# Changing a nanobody against a nuclear transport factor 2 family protein

The target is a nuclear transport factor 2 family protein from Actinomycetes, possibly one domain of it: MGDPMDYDGYIKTYNQGDDAATAQQYYTRDITITMPLGTLNGRDEVVGFLSRGHAGIPEELKPRMVLQSEEHILAELDIVLRAERGVPDHFLTPLVAGQEVTVRFFASYDLRSDRIAAFRLAWWPPAPPT

The starting nanobody, numbered sequentially rather than by an antibody scheme: QVQLVESGGGLVQPGRSLRLSCAASGYTKNILGMAWYRQAPGKQRELVASIFTDGRAYYADSVKGRFTISRDNGKNTVYLQMNSLKPEDTAVYYCNVRFLDYWGQGTQVTVSS

The two are predicted to dock like this:
């Protein structure tokens, strides 16, 4: 059974860095995002969070394993942050200007038709440098 | 849609302590973290401390070991315990909601002999 959600297309669009365009194409209007820090509700809150997080910190999603059904996606990803500015209190890991870091994410998506209606994130902090 | 009210500032002698509070009200369900900034006259606003809803905290090097940020249990109120205050801590202290552009009105802290 095929799944109408184009996850590869979503990843490619996300990685182009236009968070509003990504949300318009791939998120439901009432999307929710749940993280360890809390929940964001609606496309506007999600785009606001992503666009502020991406300002001066380009992000690249690199899926490692994706399991997909008609109503759900489970994904393990590496997320690469390429900081152009310092954010010493970044919620994932401290960032210094010019730094590249990789953070492991686990995402669970609920789908409605060909769009993401909710996703739940958890991340795994990298081991401290040796 | 979020309102932030800082309190607890004042005039104190070097070496003394103050505790700042910041209460958030209104729509608070999307608050993922809160921070304290400070701005001295003629200087840029600088990050002092932040705390996220999962309890992780950050401190600027200039305040580590002297300042402690904390959250009220189950509330959207944050505190900044400022110990061993120095004249260079003199500034207006602002509360900020991380990931949103909400700021309080500021509270003055003056450390002077």
């Amino acid at each position: 059974m095929g799944d109408p959600m184009d996850y590869d297309g979503y990843i490619k669009t996300y990685n182009q860095g236009d968070d509003a365009a990504t949300a318009q194409q791939y998120y439901t209007r009432d999307i929710t995002i749940t993280m360890p820090l809390g929940t964001l509700n609606g496309r506007d809150e999600v785009v606001g969070f992503l666009s502020r997080g991406h300002a001066g910190i380009p992000e690249e999603l690199k899926p490692r394993m994706v399991l997909q059904s008609e109503e759900h996606i489970l994904a393990e990803l590496d997320i690469v942050l390429r900081a152009e500015r310092g954010v010493p209190d970044h919620f994932l890991t401290p960032l210094v200007a010019g730094q590249e870091v990789t953070v492991r994410f686990f995402a669970s998506y609920d789908l409605r038709s060909d769009r993401i209606a909710a996703f739940r994130l958890a991340w795994w902090p990298p081991a401290p440098p040796t | 849609q979020v309102q932030l009210v800082e309190s607890g500032g004042g005039l104190v002698q070097p070496g003394r302590s103050l505790r700042l509070s910041c209460a958030a009200s209104g729509y608070t369900k999307n608050i993922l973290g809160m921070a304290w900034y400070r701005q001295a006259p003629g200087k840029q606003r600088e990050l002092v401390a932040s705390i996220f809803t999962d309890g992780r905290a950050y401190y600027a090097d200039s305040v580590k070991g002297r300042f402690t940020i904390s959250r009220d249990n189950g509330k959207n109120t944050v505190y900044l315990q400022m110990n061993s205050l120095k004249p260079e801590d003199t500034a207006v202290y602002y509360c900020n909601v991380r990931f949103l552009d909400y700021w309080g009105q500021g509270t003055q802290v003056t450390v002077s002999s």

Nothing here is measured: every structure and every effect on binding is computed.

## Tyrosine in place of Lys29

Q: The binder's Lys29, in CDR1, grazes target Thr39. With tyrosine here, is the mutant expected to keep, gain or lose binding?

A: Likely to lose a great deal against the starting baseline. The mutant cannot be placed reliably, so no contacts explain the loss, though a bulky ring may not suit this loop.

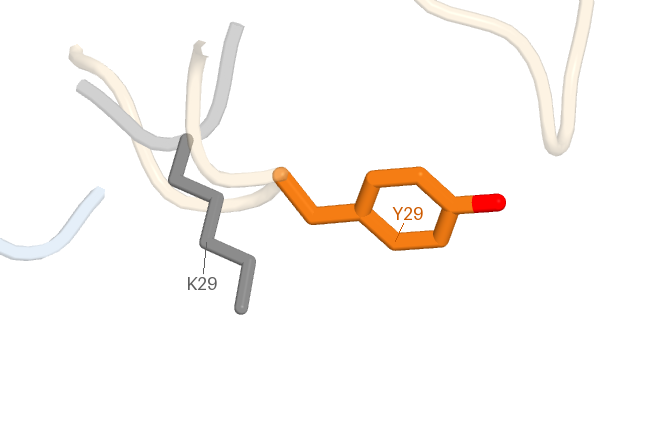
Tyrosine in place of Lys29, with no target residue near enough to draw; close-ups show old side chains gray, new ones orange and target residues blue. These views use one predicted model apiece and draw its polar contacts as dashes; the text goes by what most predictions agree on, which may be fewer bonds.

## Phenylalanine in place of Tyr58

Q: The binder's Tyr58, in CDR2, rests against target loop residues Pro88 and Asp89. Does phenylalanine strengthen, weaken or preserve predicted binding?

A: Weakens it greatly, by this estimate, and leaves the binding position uncertain. Only a hydroxyl is removed, which suggests that it matters beside this acidic loop.

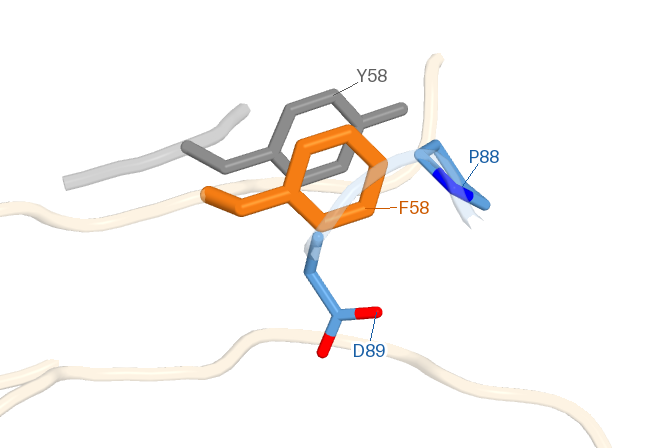
Phenylalanine in place of Tyr58, with target Pro88 and Asp89.

## Phenylalanine, tyrosine and aspartate in place of Ile31, Phe52 and Arg56

Q: The binder's Ile31 brushes target Leu37, its Phe52 lies against target Leu37 and Phe91, and its Arg56 hydrogen-bonds to that phenylalanine's backbone. What is the predicted effect of phenylalanine, tyrosine and aspartate, respectively?

A: Strongly negative, with no dependable arrangement. The new aspartate might repel target Asp89, but the changes cannot be judged separately.

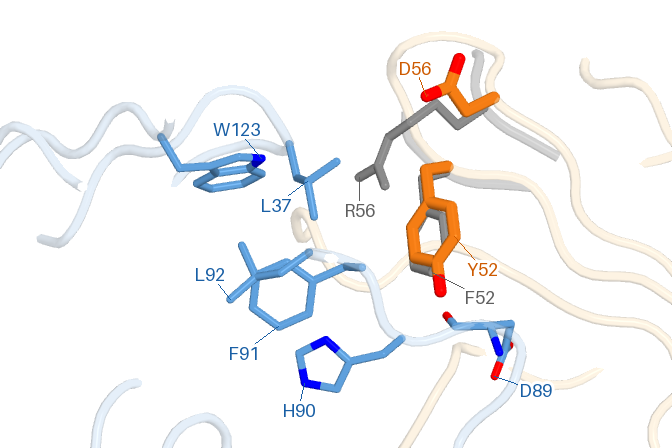
Tyrosine and aspartate in place of Phe52 and Arg56, overlaid on the baseline pose near target Leu37, Asp89 and Phe91.

## Valine in place of Thr53

Q: The binder's Thr53, in CDR2, hydrogen-bonds to the backbone of target Leu37. What is the computed consequence of valine?

A: Decline. Valine is similar in size and still touches Leu37, but it has no hydroxyl, so the lost bond is the likely cost.

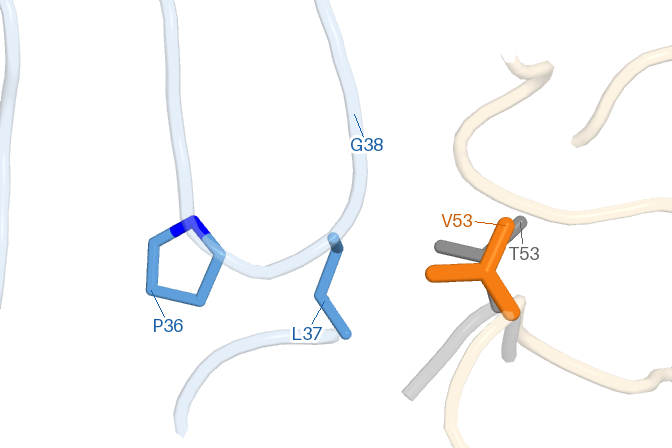
Valine in place of Thr53, with target Pro36, Leu37 and Gly38.

## Histidine in place of Ser50

Q: The binder's Ser50, in CDR2, hydrogen-bonds to target Asp89. Would histidine make the binder better?

A: Probably not; it looks far worse, and the prediction settles on no clear complex. A ring may be too large for the space serine fills.

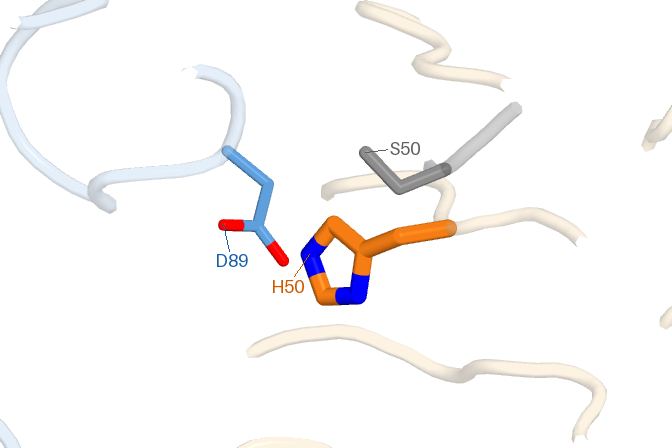
Histidine in place of Ser50, with target Asp89.

## Aspartate, lysine and asparagine in place of Ser50, Arg98 and Leu100

Q: The binder holds target Asp89 through a Ser50 hydrogen bond and an Arg98 salt bridge, while its Leu100 skims target Arg52. With aspartate, lysine and asparagine, respectively, is binding expected to hold, rise or fall?

A: Likely to fall steeply, with no reliable placement. Setting one carboxylate beside another is a plausible cause, though this mutant does not isolate it.

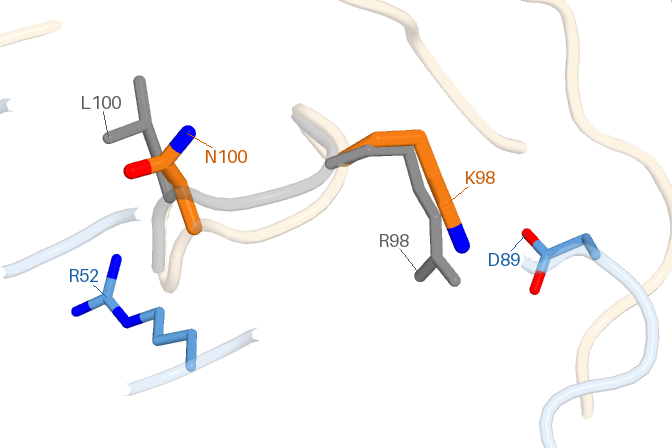
Lysine and asparagine in place of Arg98 and Leu100, overlaid on the baseline pose with target Arg52 and Asp89.

## Leucine in place of Tyr27

Q: The binder's Tyr27, in CDR1, hydrogen-bonds to Glu45 on a target helix. What is the best estimate for leucine: stronger, weaker or preserved binding?

A: Roughly preserved, by this estimate, and the baseline stays. Leucine makes no lasting contact, and binder Leu32 loses touch with target Gly38. The tyrosine's bond seems dispensable.

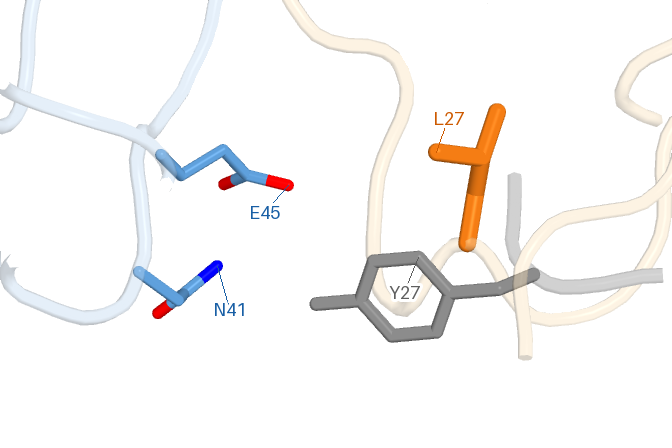
Leucine in place of Tyr27, with target Asn41 and Glu45.

## Arginine in place of Tyr27

Q: The baseline's Tyr27 still bonds to target Glu45. What is the predicted effect of arginine there?

A: Positive, and this mutant becomes the baseline. Arg27 only brushes target Asn41, so its contacts do not explain the gain. A positive charge near target Glu45 may help.

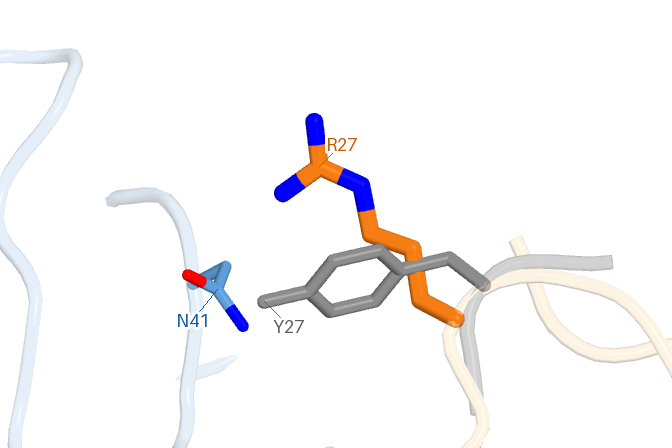
Arginine in place of Tyr27, with the earlier binder overlaid on the new pose beside target Asn41.

## Serines in place of Thr53 and Asp54, tyrosine in place of Phe99

Q: The binder's Thr53 bonds to target Leu37's backbone, and its Asp54 leans on that residue. Its CDR3 Phe99 sits against target Phe49, Val87, His90 and Phe91. What is the computed consequence of two serines and a tyrosine, respectively?

A: Decline. Binder Ser53 keeps the bond, while Ser54 trades Leu37 for a backbone hydrogen bond to target Thr130. Binder Tyr99 meets target Phe49, Arg52, Gly53 and Phe91 and bonds to the last one's backbone, and binder Arg56 gains a bond to target His90's backbone. Reduced packing around Leu37 may outweigh these bonds, but no change is isolated.

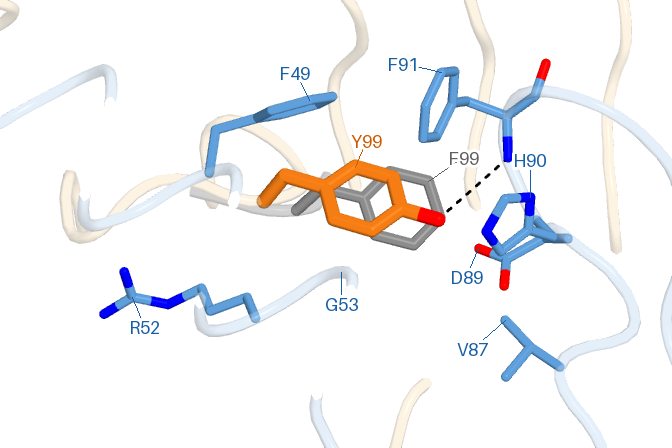
Tyrosine in place of Phe99, with target residues including Phe49, Arg52, Gly53 and Phe91.

## Phenylalanine, lysine and tyrosine in place of Ile31, Arg98 and Phe99

Q: The binder's Ile31 grazes target Leu37, its Arg98 pairs with target Asp89, and its Phe99 lies among target Phe49, Val87, His90 and Phe91. Would phenylalanine, lysine and tyrosine, respectively, make it better?

A: Probably, yes, and all three enter the baseline. Phe31 lightly touches target Leu37, Gly38 and Glu45, and Lys98 keeps the salt bridge. Tyr99 contacts target Phe49, Arg52, Gly53 and Phe91, bonding to Phe91's backbone.

Elsewhere, binder Arg27 gains a bond to target Thr39's backbone, binder Phe52 reaches target His90, and binder Leu100 leaves target Phe49. Tyrosine plausibly suits an aromatic site with an available backbone partner, but the credit belongs to the set.

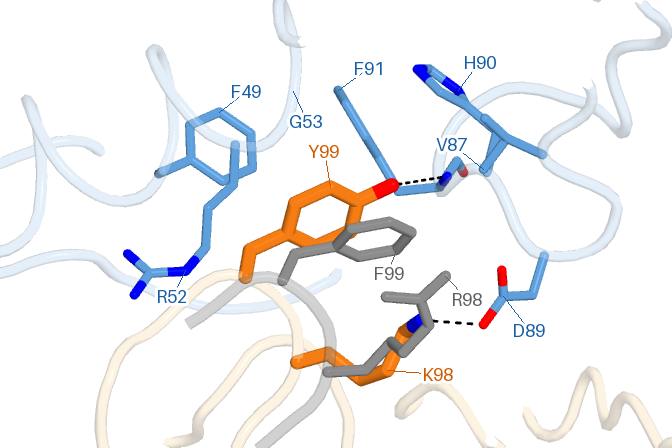
Lysine and tyrosine in place of Arg98 and Phe99, near target Phe49, Arg52, Asp89 and Phe91.

## Tyrosine, alanine and tryptophan in place of Arg27, Ser50 and Tyr99

Q: The binder's Arg27 now bonds to target Thr39 and pairs with target Glu45. Its Ser50 bonds to target Asp89, and its Tyr99 to target Phe91's backbone. With tyrosine, alanine and tryptophan, respectively, is it expected to keep, gain or lose binding?

A: Likely to lose heavily, with no trustworthy complex to inspect. Each change removes a polar group that was in use, so any could contribute.

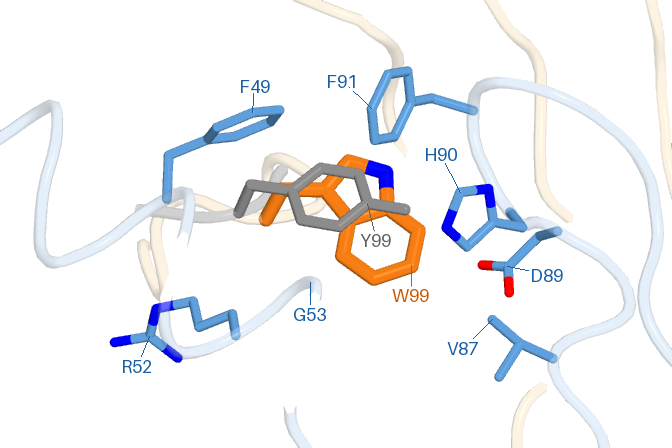
Tryptophan in place of Tyr99, near target Phe49, Arg52 and Phe91.

## Tryptophan in place of Asp54

Q: The binder's Asp54, in CDR2, rests on target Leu37. Does tryptophan strengthen, weaken or preserve modelled binding?

A: Weakens it sharply, by this estimate. Tryptophan also rests on Leu37, so the contacts leave the drop unexplained. Its bulk or the lost charge could be responsible.

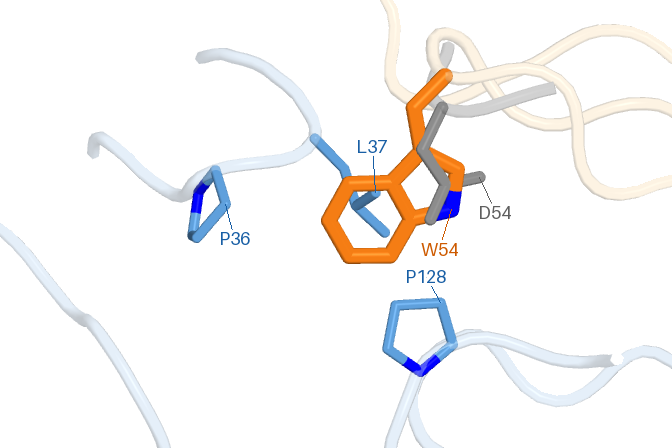
Tryptophan in place of Asp54, with target Pro36, Leu37 and Pro128.

## Lysine, phenylalanine and glutamine in place of Asn30, Tyr99 and Asp101

Q: The binder's Asn30 bonds backbone to backbone with target Thr39. Its Tyr99 spans the target's helix and Phe91, and its Asp101 forms a salt bridge with target Arg52. What is the predicted effect of lysine, phenylalanine and glutamine, respectively?

A: Strongly negative, and the binder shifts. Its Lys30 merely skims target Leu37, its Phe99 retains only target Phe49, and its Gln101 hardly reaches Arg52. Binder Arg27 loses its links to target Glu45 and Thr39's backbone, and binder Leu32 leaves target Met35. Together, the changes seem to loosen both CDR1 and CDR3.

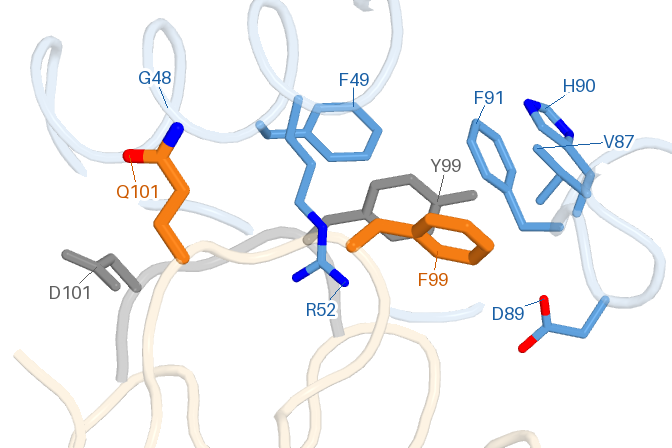
Phenylalanine and glutamine in place of Tyr99 and Asp101, near target Phe49, Arg52 and Phe91.

## Glycine in place of Lys29

Q: The binder's Lys29 now lies against target Thr39. What is the computed consequence of glycine?

A: Improvement, and Gly29 joins the baseline. It scarcely meets Thr39, but target Asn41 gains contact with binder Arg27 and a hydrogen bond with binder Thr28's backbone. Glycine's small size and flexibility may let CDR1 settle along the target's strand.

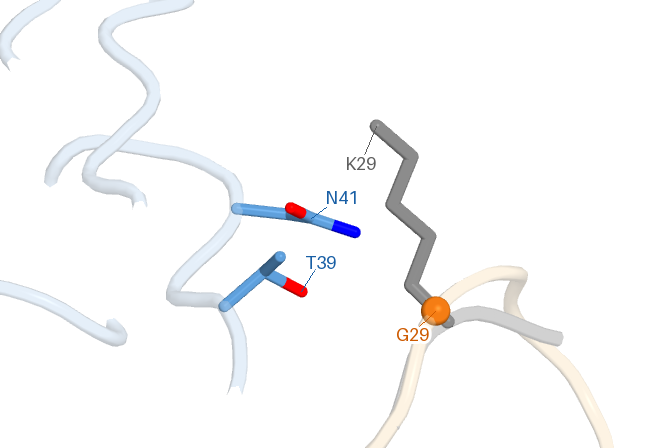
Glycine in place of Lys29, with target Thr39 and Asn41.

## Isoleucine in place of Phe31

Q: The binder's Phe31 makes only glancing contact with target Leu37, Gly38 and Glu45. Would restoring isoleucine make the binder better?

A: Probably not; it looks worse. Isoleucine just brushes Leu37. Binder Asn30 gains a backbone bond to target Thr39, but binder Arg27 and Thr28 lose their hold on target Asn41. This single change shows that Phe31 contributes here, perhaps by shaping the loop.

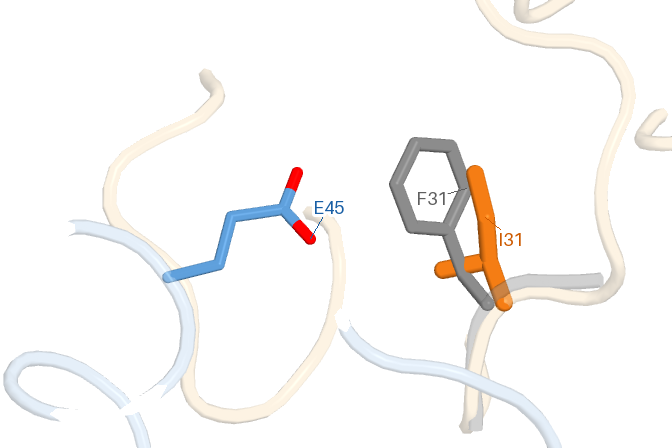
Isoleucine in place of Phe31, with target Glu45.

## Tyrosine in place of Leu32

Q: The binder's Leu32, in CDR1, nestles among target Met35, Leu37, Gly38, Leu40 and Phe49. Is a tyrosine mutant expected to keep, gain or lose binding?

A: Likely to lose a great deal. Tyrosine retains only Leu37 and Phe49, and binder Tyr99 loses its bond to target Phe91's backbone. The longer, polar-tipped ring probably fits this hydrophobic patch poorly.

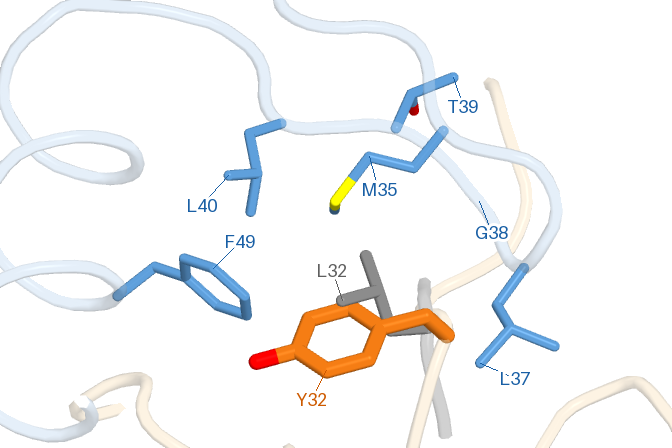
Tyrosine in place of Leu32, near target Met35, Leu37, Leu40 and Phe49.

## The resulting design and what the target favors

The best design carries Arg27, Gly29, Phe31, Lys98 and Tyr99. It is predicted to be far better than the start, with a confidently modelled interface.

Its sequence: QVQLVESGGGLVQPGRSLRLSCAASGRTGNFLGMAWYRQAPGKQRELVASIFTDGRAYYADSVKGRFTISRDNGKNTVYLQMNSLKPEDTAVYYCNVKYLDYWGQGTQVTVSS

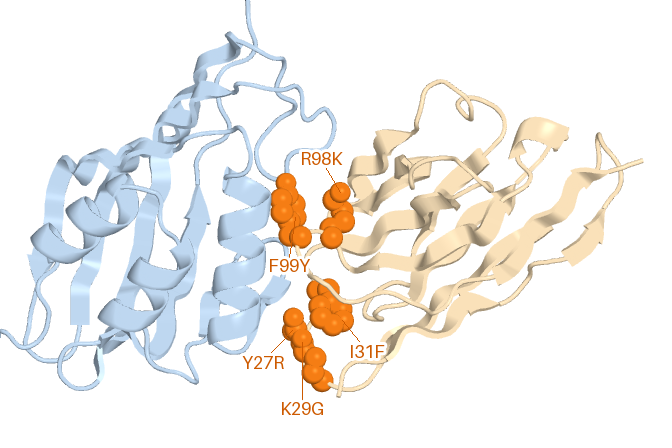
The final complex, with the target pale blue, the binder pale orange and side chains that differ from the start as orange spheres.

In CDR1, the predictions favor leucine at 32 for the target's hydrophobic patch and arginine at 27 for target Thr39, Asn41 and Glu45. Glycine at 29 and phenylalanine at 31 seem to help by positioning the loop.

In CDR2, they favor keeping small hydroxyl side chains at 50 and 53, for target Asp89 and Leu37's backbone, along with the binder's Asp54 and Tyr58. Its Phe52 and Arg56 hold target Phe91, though neither is tested alone.

In CDR3, the favored design has a positive charge at 98 for target Asp89, tyrosine at 99 between target Phe49 and Phe91, and aspartate at 101 for target Arg52. The evidence for these comes only from combined changes.

The predictions argue against bulky rings at binder positions 29, 32, 50 and 54, and against removing the hydroxyls at 53 and 58. More tentatively, they disfavor acidic side chains near target Asp89.